Side-chain changes in a minibinder against a mitochondrial translocase subunit

The target was a mitochondrial import inner membrane translocase subunit from Sordariomycetes.

Target sequence: MADDSASIKRAVIQQIQTEAQVANARTLIEKLQGSCFTSCVPTPGSSLSSGESACMTNCMEKYMASWNIINATYIARIKQEQASGSLRG

Starting binder sequence: SEQTVANHTIVFKQLIKELSEEDEEAGGKDKKRVESEQDAQLLVIIFFVKRFVKQGLKDAAINMLEALIEEYKENGQTKLAKKLEKVLKEVKN

All structures and effects on binding described here were predicted by computation, and none was measured.

1. The first variant combined S36A and N75K. Binder Ser36, in helix 2, touched target Phe37 and hydrogen-bonded to the backbone of target Gly45, while Asn75, in helix 3, had no steady partner. Predicted affinity rose, and this variant became the parent, the design on which further changes were made. Ala36 kept the Phe37 contact without the hydrogen bond, and binder Leu68 left target Arg26. A methyl group may suit the aromatic ring, but neither change was tested alone.

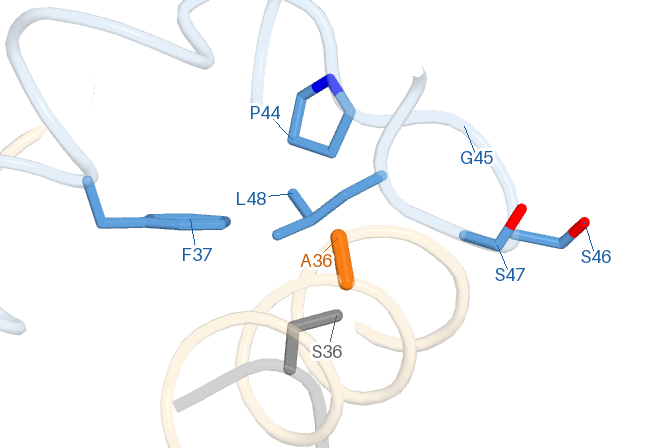
S36A, with the old side chain gray, the new one orange, and target residues including Phe37 and Gly45 blue. Throughout, dashed lines are the polar contacts of just the one model drawn; a bond that most other predictions lack is treated as absent in the text.

2. D39E lengthened binder Asp39, a helix 2 residue that lay against target Ser47 and Leu48 and hydrogen-bonded to the Leu48 backbone. The change was predicted to be neutral and was not kept. Glu39 made the same contacts, suggesting that this target loop accommodated either length of acid.

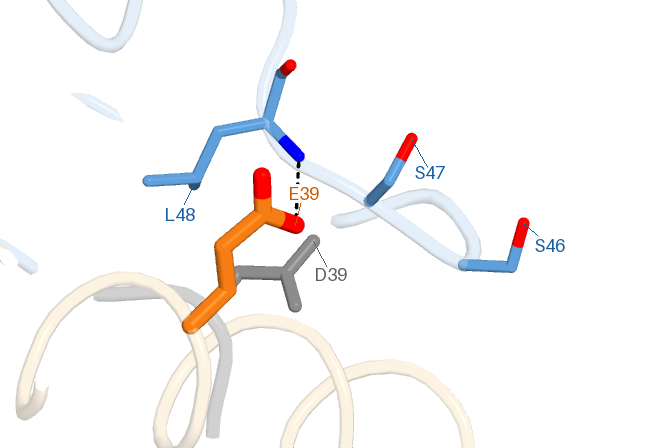
D39E beside target Ser46, Ser47 and Leu48.

3. R33M and A40L altered two helix 2 residues that touched target Phe37, with Arg33 also reaching target Pro44. The calculation strongly disfavored the pair, and the parent stayed. The binder could not be placed reliably, so no new contacts could be read. Crowding at position 40 or loss of the arginine could have been responsible.

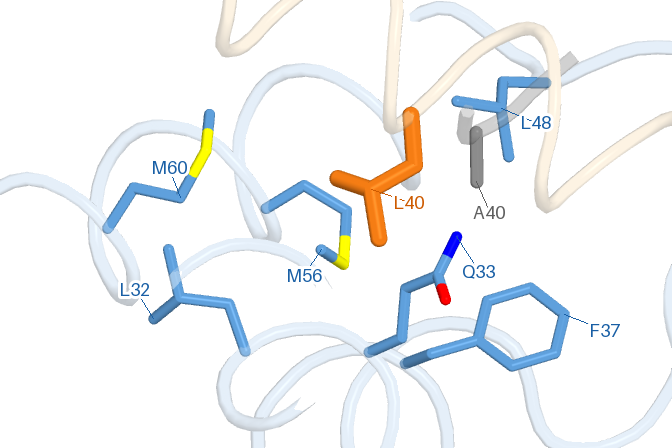
A40L among target Gln33, Phe37, Leu48 and Met56.

4. T4K and H8M changed helix 1, where Thr4 had no stable contact and His8 touched target Ile70. The variant scored level with the parent and was set aside. Neither new residue engaged the target, and three other contacts disappeared, including a salt bridge from binder Arg51 to target Glu61. These interactions apparently contributed little on balance.

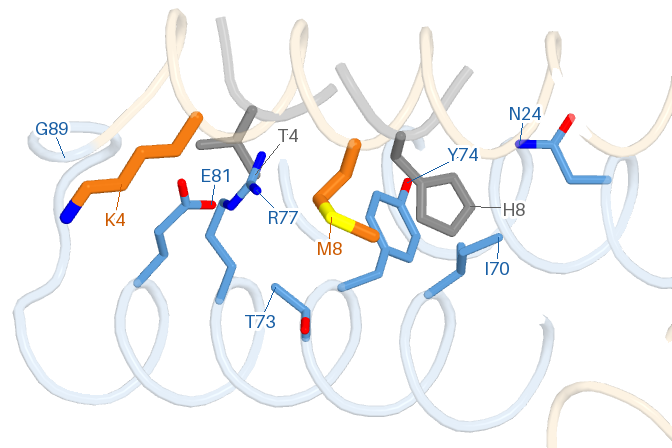
H8M and T4K, with target residues including Ile70 and Tyr74.

5. A40L alone enlarged the binder alanine that rested on target Phe37. Predicted affinity fell sharply, and the change was discarded. No trustworthy complex emerged. Leucine was thus sufficient to reproduce the drop in variant 3, probably because helix 2 approached the target too closely here for a large side chain.

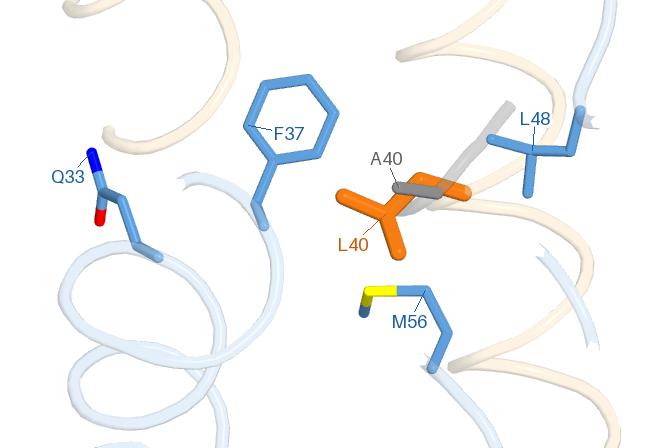
A40L with target Gln33, Phe37, Leu48 and Met56.

6. F12H was paired with D39S. Binder Phe12, in helix 1, touched target Asn24, while Asp39 held the target loop at Ser47 and Leu48. The calculation showed no preference, so the parent remained. His12 found no steady partner, and Ser39 touched only Leu48, without the backbone hydrogen bond, which therefore seemed dispensable.

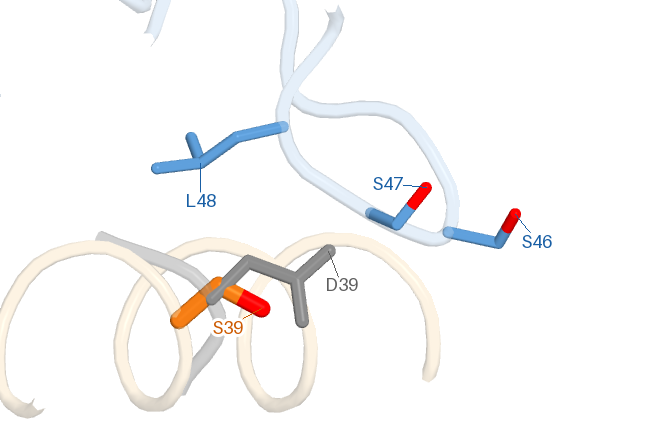
D39S next to target Ser46, Ser47 and Leu48.

7. R33K and A40I replaced the binder arginine on target Phe37 and Pro44 and the alanine on Phe37. This variant scored far below the parent and was dropped. Its binding geometry was uncertain. Since lysine preserved the charge, the branched isoleucine was the likelier cause, by analogy with leucine.

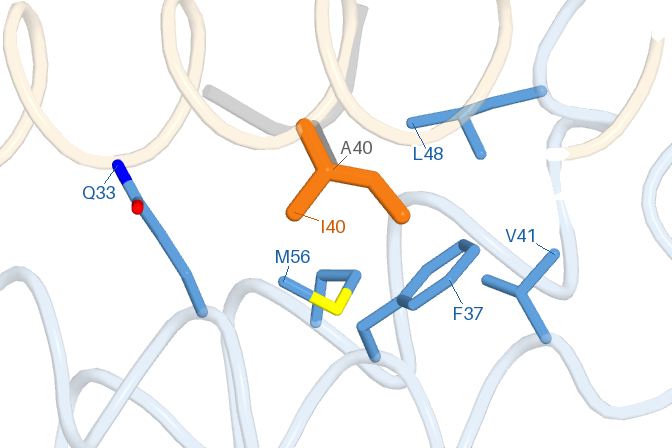
A40I near target Phe37, Val41, Leu48 and Met56.

8. F12T put a small polar residue in place of the binder ring that touched target Asn24. Predicted affinity was essentially unchanged, and Phe12 was retained. Thr12 reached target Asn24 and Trp67, and helix 1 gained other contacts, while binder Gln55 lost a hydrogen bond to target Asn68. An aromatic ring appeared unnecessary here.

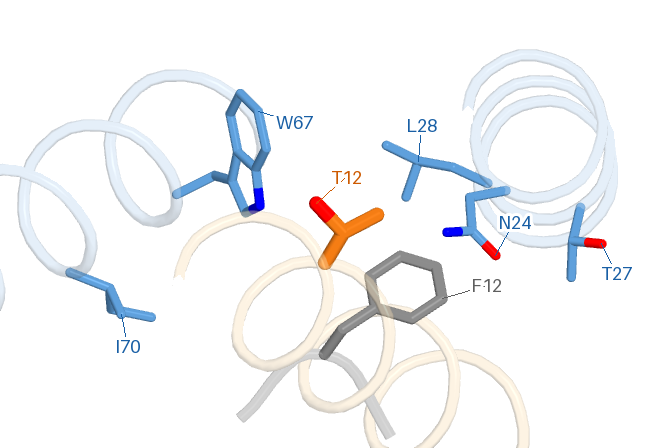
F12T with target residues including Asn24 and Trp67.

9. A36F and M64F introduced two aromatic rings. Binder Ala36 had touched target Phe37, and Met64, in helix 3, had touched target Ile29. Together they were predicted to be highly deleterious and were not adopted. No dependable arrangement of the complex was found. Either rigid ring might have obstructed packing, and their effects could not be separated.

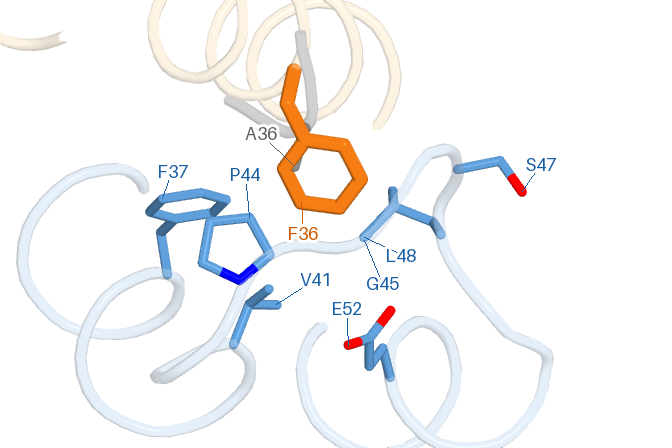
A36F near target Phe37, Pro44, Gly45 and Leu48.

10. F12Y added a hydroxyl to the binder ring on target Asn24, and E24D shortened a helix 1 acid that had no regular partner. The result was a predicted tie, leaving the parent in place. Tyr12 still touched Asn24, and binder Leu68 regained target Arg26. Both changes probably preserved most of the local chemistry.

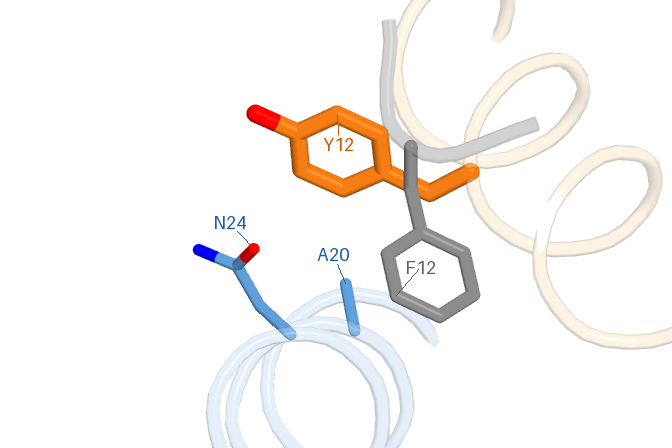
F12Y beside target Ala20 and Asn24, with the old binder laid onto the new pose.

11. A40L was combined with L43I. In helix 2, Ala40 faced target Phe37, and Leu43 nestled against target Ser53, Met56 and Met60. Predicted affinity fell steeply, and both changes were rejected. The binder had no well-defined placement. Isoleucine did not rescue A40L, but its own effect remained unknown.

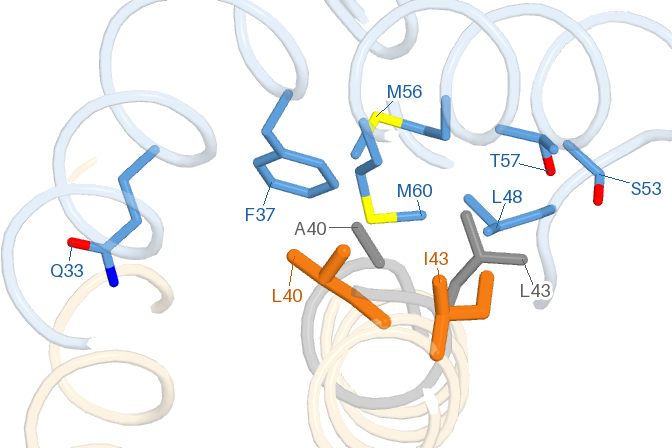
A40L and L43I, with target residues including Phe37, Ser53, Met56 and Met60.

12. F12H by itself replaced the binder phenylalanine next to target Asn24. It scored about even with the parent and was not carried forward. This time His12 touched target Asn24, Trp67 and Ile70 and hydrogen-bonded to Asn71, while binder Phe48 and Leu57 lost target Trp67 and Ile75, respectively. Gains and losses may have cancelled, or this position may simply have mattered little.

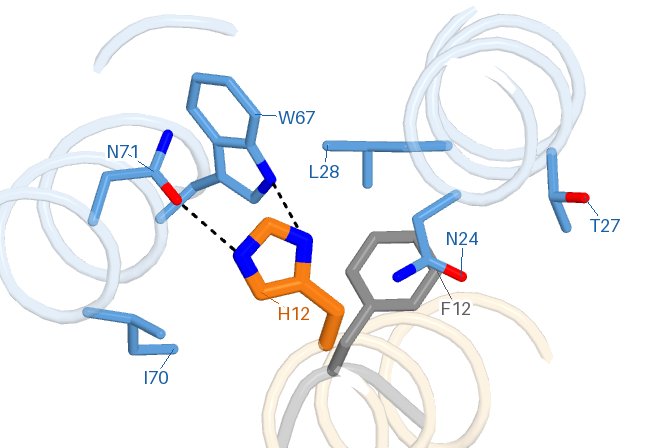
F12H among target Asn24, Trp67, Ile70 and Asn71.

13. L19Y came with A36R. Binder Leu19, in helix 1, lay against target Lys31, Leu32 and Tyr63, and Ala36 against target Phe37. The pair was predicted to be neutral, and the parent stood. The binder shifted and Tyr19 disengaged, but Arg36 stretched from target Phe37 along the neighboring loop, hydrogen-bonding to the backbones of Gly45 and Ser46. Position 36 thus seemed to have room for a long, flexible side chain.

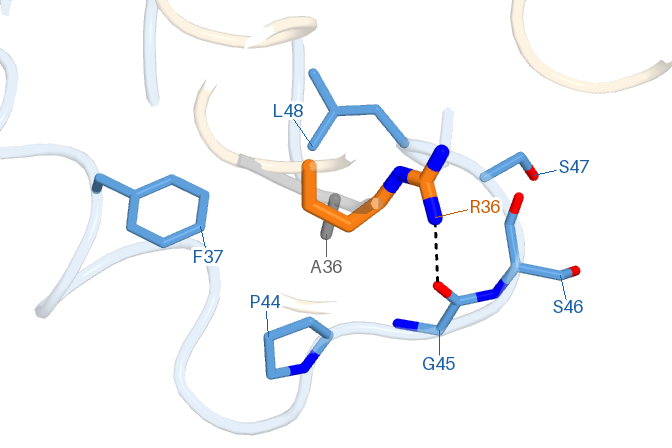
A36R with target Phe37 and residues Pro44 through Leu48.

14. L15M exchanged a helix 1 leucine that touched target Leu28 and Ser66. The calculation neither favored nor disfavored it, so leucine stayed. Met15 made no lasting contact, another hint that this placement of helix 1 contributed little.

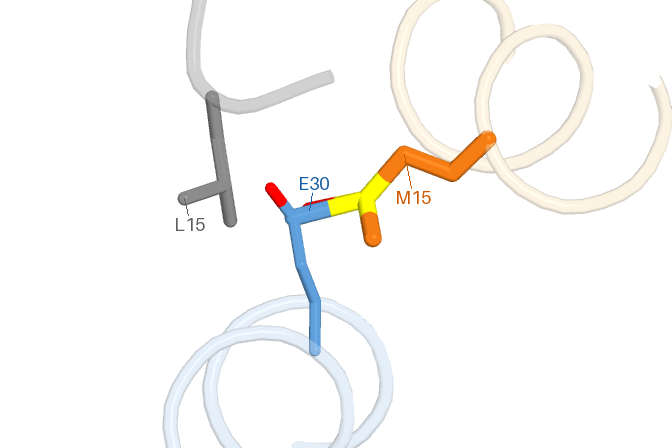
L15M and target Glu30, with the old binder superimposed on the new pose.

15. L43N and E71Y were made together. Binder Leu43 contacted target Ser53, Met56 and Met60, while Glu71, in helix 3, formed a salt bridge with target Arg26 but sat near the like-charged target Glu30. The variant was heavily disfavored by the calculation and was abandoned. No credible binding mode remained. A polar amide against two methionines was a plausible cause, although the lost salt bridge could also have mattered.

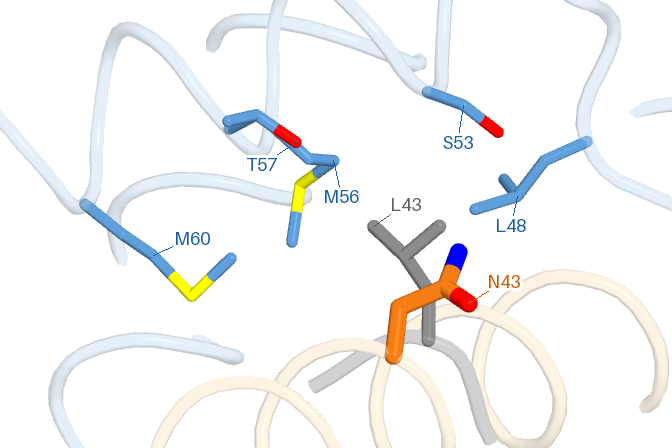
L43N facing target Ser53, Met56 and Met60.

16. A40N placed a polar amide where the binder's methyl group met target Phe37. Predicted affinity fell, though less than with leucine, and alanine was kept. The complex could not be modelled with confidence. Asparagine was probably also too large, and poorly suited to nonpolar surroundings.

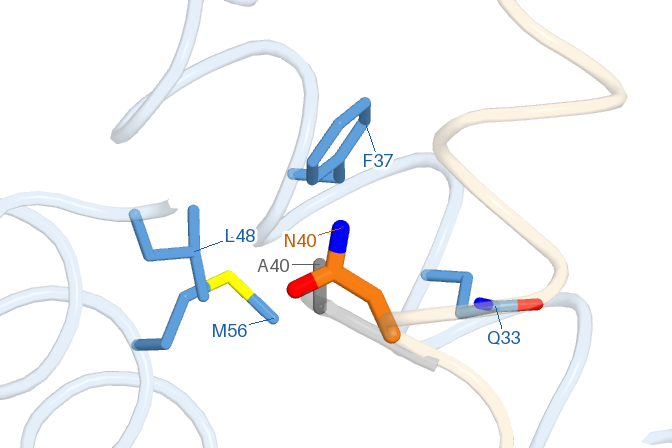
A40N amid target Gln33, Phe37, Leu48 and Met56.

17. N63I, in helix 3, and Q77K, in a loop, replaced two binder residues that lacked steady target contacts. The pair was predicted to be beneficial and gave the new parent. Ile63 reached target Val22, whereas Lys77 remained unengaged. Binder Glu22 gained a hydrogen bond to target Ser35, and binder Leu43 lost target Met56. The new hydrophobic contact may have helped, but neither change was isolated.

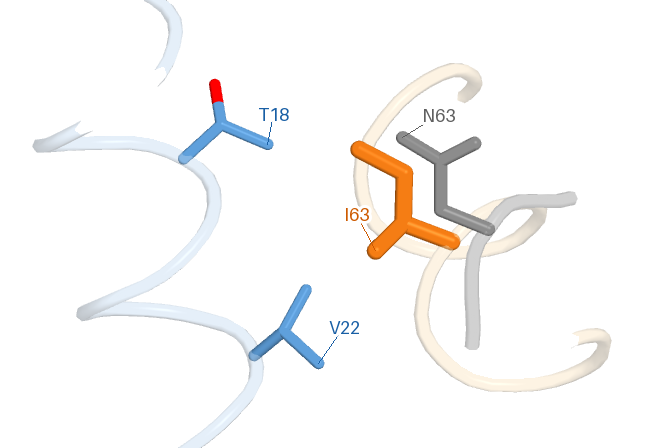
N63I beside target Thr18 and Val22.

18. Q38L made a helix 2 position hydrophobic where glutamine had no persistent contact with the target. The variant scored above the parent and replaced it. Leu38 did not engage the target either, but the binder shifted: His8 moved from target Ile70 to Ile29, Phe12 left target Asn24 and Ile70, and Ile10 and Val11 met target Val22. Leucine may have acted through the binder's own packing, though the contacts did not establish how.

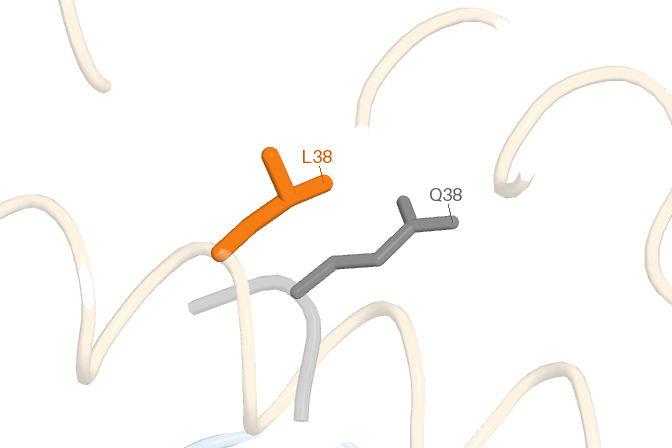
Q38L, with no target residue close enough to be drawn.

Variant 18 was the best design overall. It carried S36A, Q38L, N63I, N75K and Q77K, scored far above the starting binder, and had a confidently predicted interface.

Final binder sequence: SEQTVANHTIVFKQLIKELSEEDEEAGGKDKKRVEAELDAQLLVIIFFVKRFVKQGLKDAAIIMLEALIEEYKEKGKTKLAKKLEKVLKEVKN

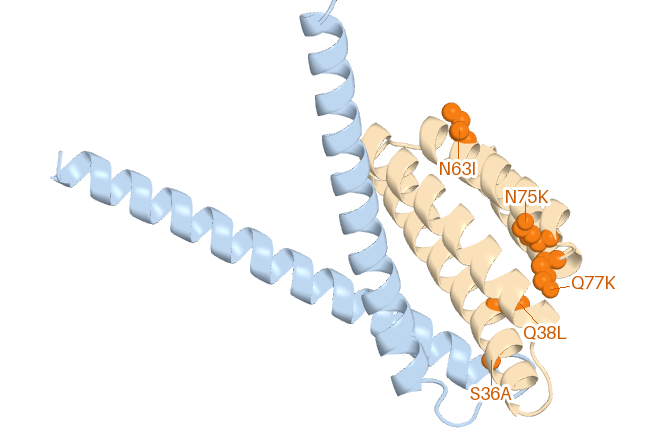
The final complex, with the target pale blue, the binder pale orange, and side chains that differ from the start as orange spheres.

The predictions favored a binder that laid helix 2 along a largely hydrophobic face of the target. Binder Ala36 and Ala40 sat on target Phe37, while Leu43, Val44, Phe47 and Phe48 covered target Leu32, Met56, Met60 and Met64. Nonpolar side chains appeared to suit this patch, although positions 44, 47 and 48 were never varied. Binder position 39, against the target loop, accepted aspartate, glutamate or serine.

In the final model, helix 1 used Ile10, Val11 and Phe12 to cover target Val22, Ala25 and Ile29, and offered Gln14 and Glu18 as polar and acidic partners for target Arg26. The tolerance of binder position 12 was seen only before this rearrangement. Leucine was favored at binder position 38 without touching the target. Ile63 was favored together with Lys77, though its Val22 contact was absent from the final interface.

Above all, the predictions favored keeping binder position 40 small, since every variant with leucine, isoleucine or asparagine there scored below its parent. They also argued against A36F with M64F and against L43N with E71Y, without showing which member of each pair was responsible.